A lone tryptophan, set on a helix beside a threonine and one turn from an arginine, is the landmark of this site on a YybH family protein from Pseudonocardiaceae. Nearby lies a second stretch of the target, rich in glycine, proline and alanine, and the binder that faces both is a nanobody (VHH).

Target sequence: MTTIGAVSAPPDFLAILDRVAVALDAIVAGDPGPYAALWADIDDVTLYGAWGTTERGHERVTRTFTWVASRFSDGTMEPPEYTVVVVSGGLGLTVGVERGVARVDGGPLQPITLRVTHGFRLLDGRWWLTHRHADHPPVDQRTL

Starting nanobody: EVQLVESGGGLVQAGGSLRLSCVASGITIKNKLMAWYRQPPGNERDWVATIYGGITNYADSVKGRFTVSRDNAKNTLYLQMNSLEPEDTATYYCWDYRNNIWGQGTLVTVSS

Residues are numbered sequentially along each chain, not by an antibody scheme. All structures and changes in binding described here are computational predictions, not observations. Each variant is made from the best design so far, called the working design, and compared with it.

## Variant 1: R98->L

In the starting nanobody, R98 of CDR3 forms a salt bridge with target D41. With leucine in its place, computed binding stays about level, and the starting sequence remains the working design.

L98 rests against D41 without pairing with its charge, and binder W95 loses touch with target P34 and A37. The salt bridge appears to contribute little here, though the contacts do not explain why the other losses are tolerated.

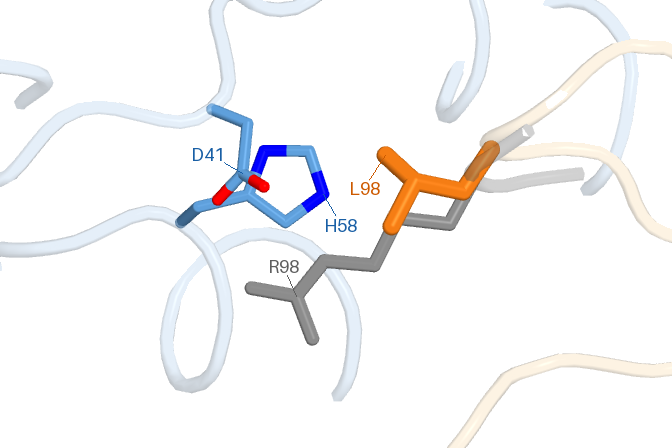
R98->L beside target D41 and H58, with the old side chain in gray, the new one in orange and target residues in blue. Each close-up shows one of several predicted models, with close polar atoms joined by dashes; the discussion ignores those that don't recur across predictions.

## Variant 2: Y52->L

Y52 of CDR2 hydrogen-bonds to the backbone of target E59 and lies along target T62, R63 and T66. Substituting leucine makes the modelled interaction weaker, so the tyrosine stays.

The variant cannot be placed reliably on the target. One possible reason is that leucine offers no hydrogen bond to this polar face of the helix.

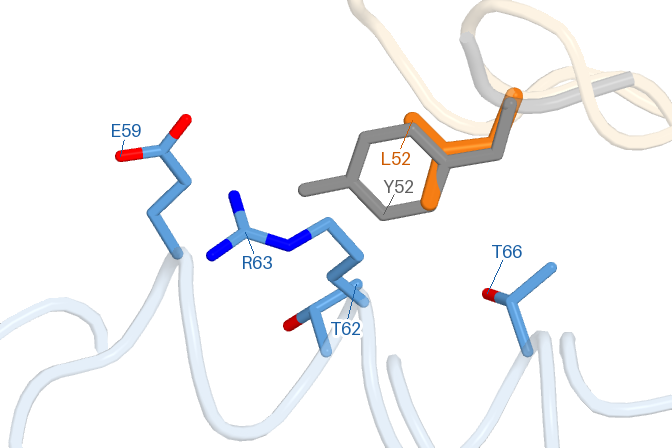
Y52->L with target E59, T62, R63 and T66.

## Variant 3: I55->Y

This substitution puts tyrosine in place of I55, a CDR2 residue nestled against target T66 and the landmark W67. The variant ranks far worse and is dropped.

No dependable bound arrangement emerges, so the new contacts are unknown. A large, rigid ring may fit poorly where a compact aliphatic side chain sits.

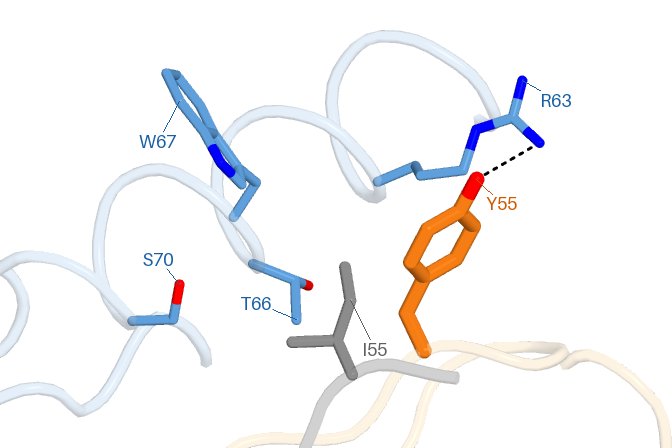
I55->Y near target R63, T66, W67 and S70.

## Variant 4: Y52->Q

Glutamine now replaces binder Y52, removing the ring that covers target T62, R63 and T66 and the hydroxyl that reaches the E59 backbone. Computed binding goes up, and this variant becomes the working design.

Q52 hydrogen-bonds to both T62 and T66 while staying against R63 and T66, although binder W95 slips away from target P34. A flexible amide can both donate and accept hydrogen bonds, which probably suits the threonine hydroxyls.

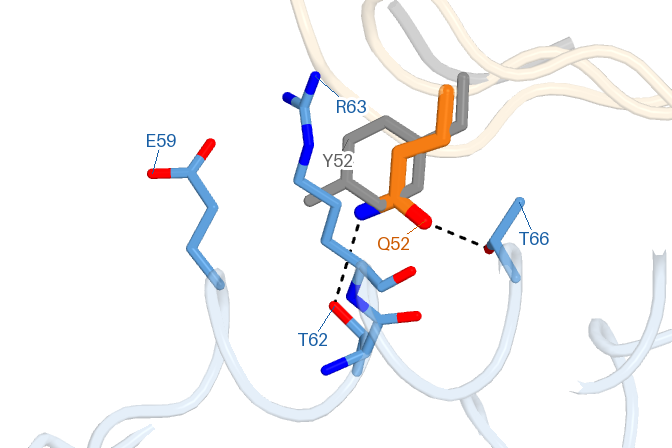
Y52->Q alongside target E59, T62, R63 and T66.

## Variant 5: Y97->V

In the working design, Y97 of CDR3 touches target A36, A37, H58 and T62, with hydrogen bonds to the latter two. The valine variant comes out ahead in the prediction, and the working design becomes Y52->Q/Y97->V.

V97 gives up those hydrogen bonds and settles on target G33, A36 and A37. Binder W95 regains target P34, and binder R98 adds close contact with target D41. A small nonpolar group seems to match this patch of small residues, and may let its neighbours sit better.

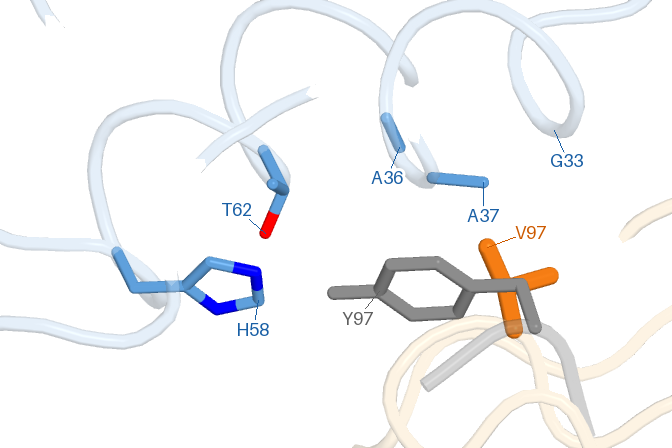
Y97->V among target G33, A36, A37, H58 and T62.

## Variant 6: I55->V

Valine shortens binder I55, which spans target T66 and W67, by one carbon. The modelled interaction gets weaker, and isoleucine is retained.

V55 still meets T66 but no longer reaches W67, suggesting that contact with the tryptophan is part of what this position provides.

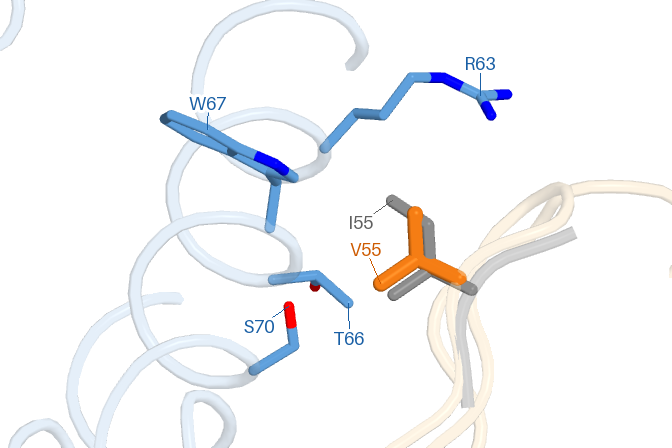
I55->V with target R63, T66, W67 and S70.

## Variant 7: N57->V

N57 of CDR2 hydrogen-bonds to the backbone of target G30 and leans on target S70. When it becomes valine, computed binding goes down sharply, and the substitution is discarded.

The prediction gives no trustworthy placement for this variant. A valine side chain cannot hydrogen-bond, so loss of the link to G30 is a likely cause, though branching close to the backbone could also interfere.

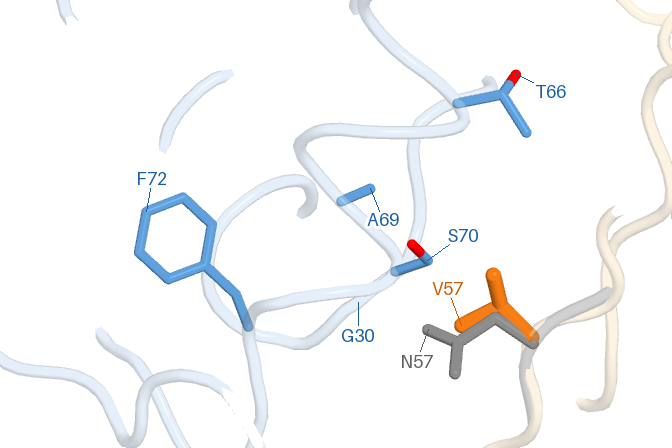
N57->V, overlaid on the earlier design's pose, with target G30, T66, A69, S70 and F72.

## Variant 8: N57->L

Leucine, closer to asparagine in shape, takes the place of binder N57 between target G30 and S70. This variant falls far behind in the prediction, so N57 stays.

Again the bound arrangement is uncertain. Since two differently shaped nonpolar residues both fare badly, the polar amide and its backbone hydrogen bond are probably what matter.

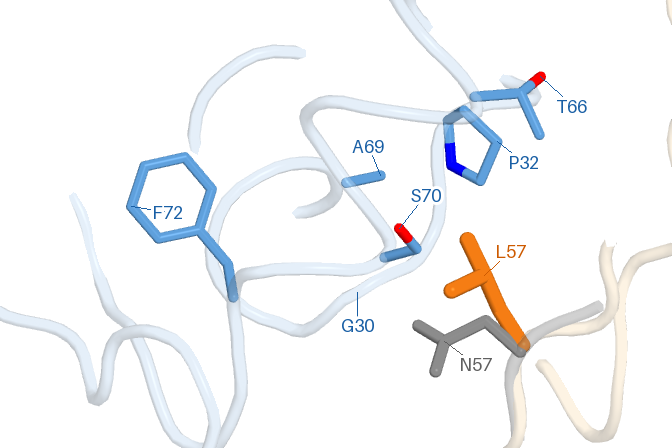
N57->L, overlaid on the earlier design's pose, with target G30, P32, T66, A69, S70 and F72.

## Variant 9: I55->Q

Here polar glutamine replaces binder I55 against target T66 and W67. The variant ranks worse and is not carried forward.

Q55 keeps T66 and loses W67, as valine does. Binder N57 gains a hydrogen bond to the backbone of target T66, but this apparently cannot offset the missing hydrophobic contact.

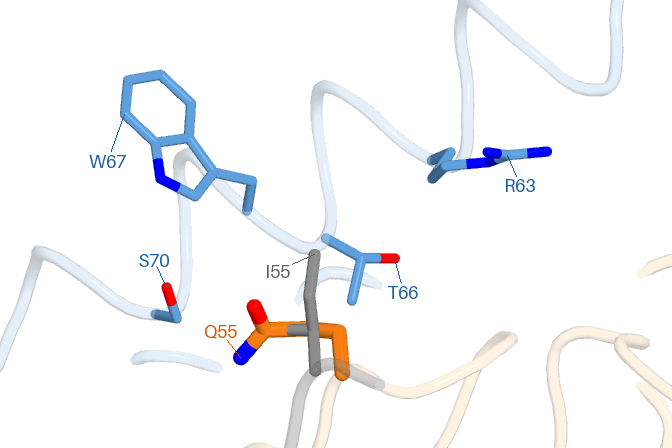
I55->Q beside target R63, T66, W67 and S70.

## Variant 10: L33->M

L33 of CDR1 only grazes target P32, A36 and T66. Changing it to methionine leaves the modelled interaction about as strong as before, and the working design keeps leucine.

M33 makes fuller contact with target P32, A36 and T62, and binder N57 again picks up the T66 backbone. The added contacts bring no clear predicted benefit, perhaps because holding a flexible methionine still has a cost of its own.

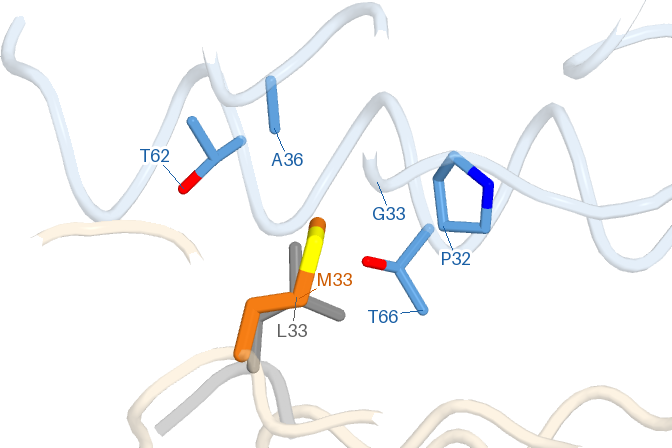
L33->M with target P32, G33, A36, T62 and T66.

## Variant 11: G54->D

G54 of CDR2 has no lasting contact with the target. With aspartate there, computed binding goes up by a large margin, and the working design becomes Y52->Q/G54->D/Y97->V.

D54 merely brushes target R63, so direct contacts do not explain the size of the gain. Longer-range attraction to the arginine may help, or replacing glycine may steady the loop that carries binder Q52, I55 and N57.

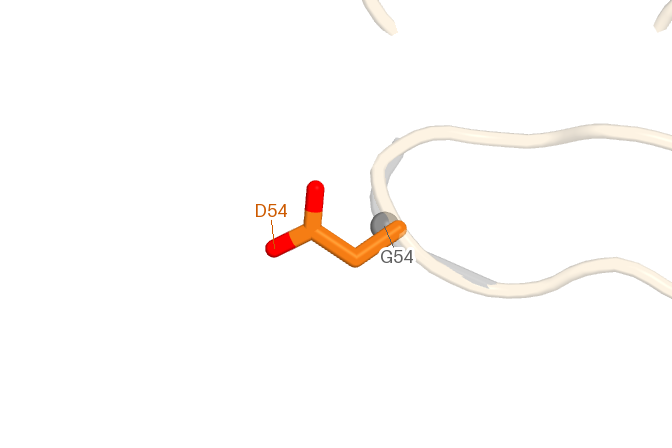
G54->D, with no target residue close enough to be drawn.

## Variant 12: Q52->E

Binder Q52 now lies against target R63 and T66 and hydrogen-bonds to T66. Glutamate, similar in shape but negatively charged, comes out behind in the prediction and is set aside.

E52 makes the same contacts, which leaves the decline unexplained by them. Partly burying a carboxylate may cost more than the nearby arginine repays, and binder D54 may repel it.

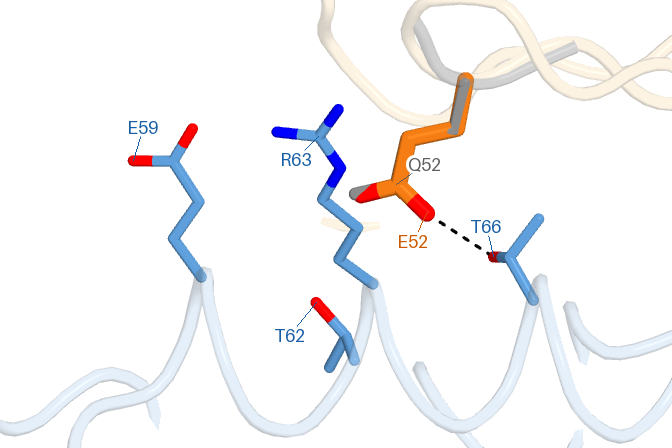
Q52->E near target E59, T62, R63 and T66.

## Variant 13: I55->L

Exchanging binder I55 for its isomer leucine moves the branch point of the side chain that contacts target T66 and W67. The variant ranks about equally, and isoleucine remains in the working design.

L55 touches both target residues. An aliphatic group of this size seems sufficient, wherever it branches.

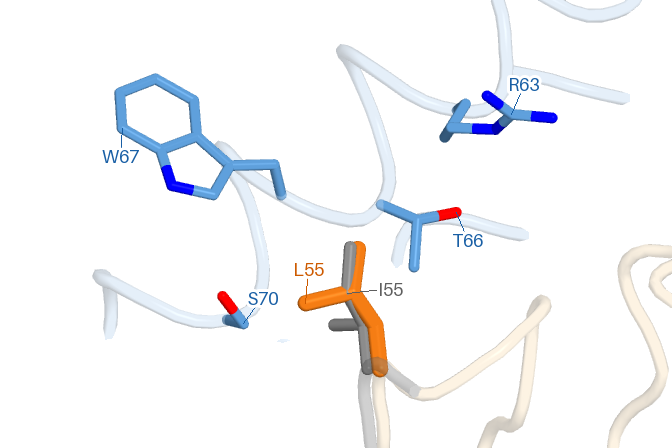
I55->L alongside target R63, T66, W67 and S70.

## Variant 14: W95->L

W95 of CDR3 spreads across target G33, P34 and A37. Replacing it with leucine makes the modelled interaction much weaker, so the tryptophan is kept.

L95 finds no consistent partner on the target, and binder V97 loses target A36. The broad indole ring probably covers this low-relief surface in a way that leucine cannot, and may also help position the rest of CDR3.

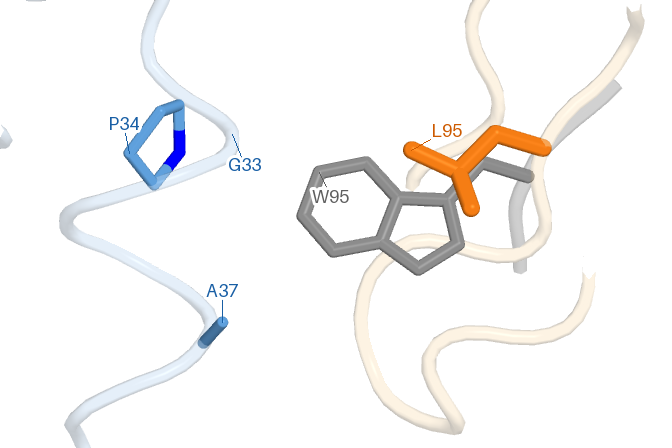
W95->L with target G33, P34 and A37.

## Variant 15: Q52->T

Threonine offers a shorter polar side chain in place of binder Q52, which contacts target R63 and hydrogen-bonds to target T66. Computed binding goes down, and glutamine stays.

T52 keeps that hydrogen bond and touches T62, R63 and T66. Binder N31 gains contact and a hydrogen bond with target E59, and binder D54 forms a salt bridge with target R63. These additions do not account for the outcome, and they show that a longer inventory of contacts need not mean stronger predicted binding.

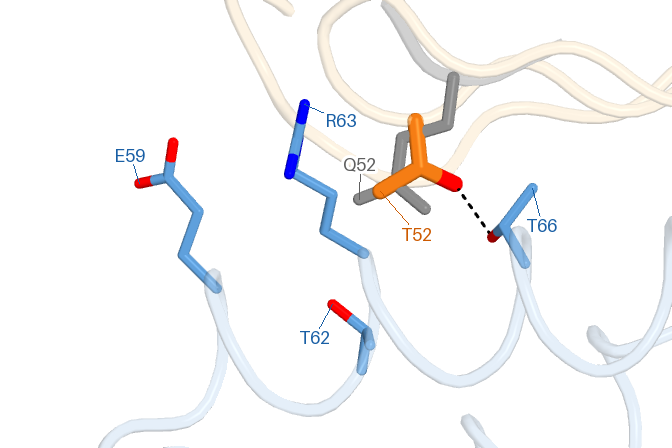
Q52->T beside target E59, T62, R63 and T66.

## Variant 16: I55->F

Phenylalanine brings a nonpolar ring to the spot where binder I55 meets target T66 and W67. The variant ranks worse, leaving the working design unchanged.

F55 touches W67 but loses T66, the reverse of valine and glutamine. Taken together, the substitutions here suggest that the side chain needs to fit against both residues at once.

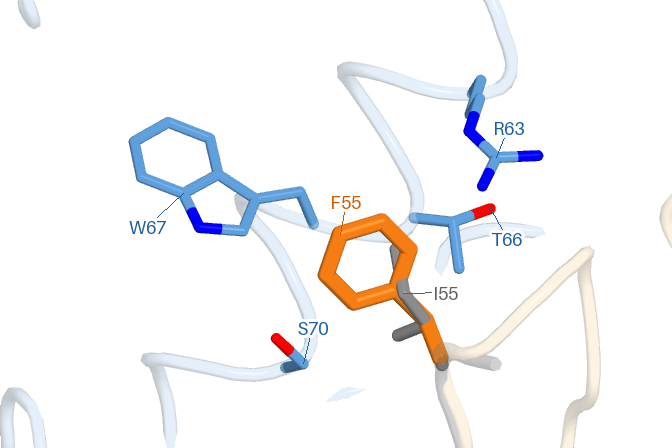
I55->F near target R63, T66, W67 and S70.

## The resulting design and its interface

The best design overall is Y52->Q/G54->D/Y97->V. It ranks far better than the starting nanobody, and its interface is predicted with confidence.

Final sequence: EVQLVESGGGLVQAGGSLRLSCVASGITIKNKLMAWYRQPPGNERDWVATIQGDITNYADSVKGRFTVSRDNAKNTLYLQMNSLEPEDTATYYCWDVRNNIWGQGTLVTVSS

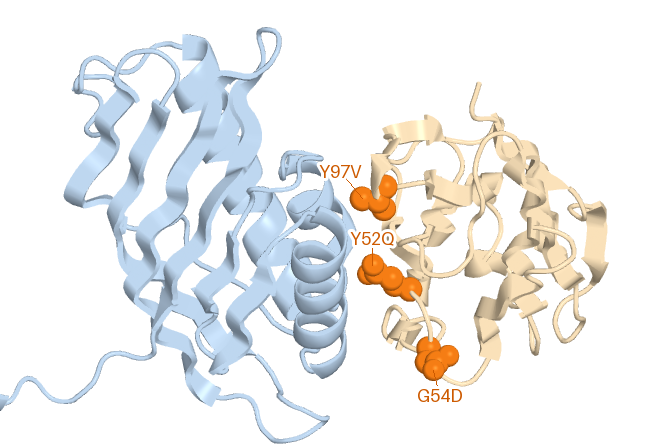
The whole final complex, with the target in pale blue, the binder in pale orange and the side chains that differ from the start as orange spheres.

The predictions favor an interface carried by binder positions 55, 57 and 95. They call for isoleucine or leucine at 55 to span target T66 and W67, asparagine at 57 to bond with the target G30 backbone, and tryptophan at 95 to cover target G33, P34 and A37. Around these, they prefer a neutral amide at 52 facing target T66, a small nonpolar valine at 97, and aspartate over glycine at 54, for reasons that remain uncertain.

Binder positions 33 and 98 each tolerate the one substitution tried. Binder Y37, W47 and T50 contact the target stretch from G30 to P32, and binder D60 sits near the like charge of target D74, but their importance is untested.

The predictions argue against nonpolar replacements at 57, shrinking W95 to leucine, and shorter, polar or aromatic side chains at 55. At 52, they favor keeping glutamine and avoiding leucine, glutamate and threonine.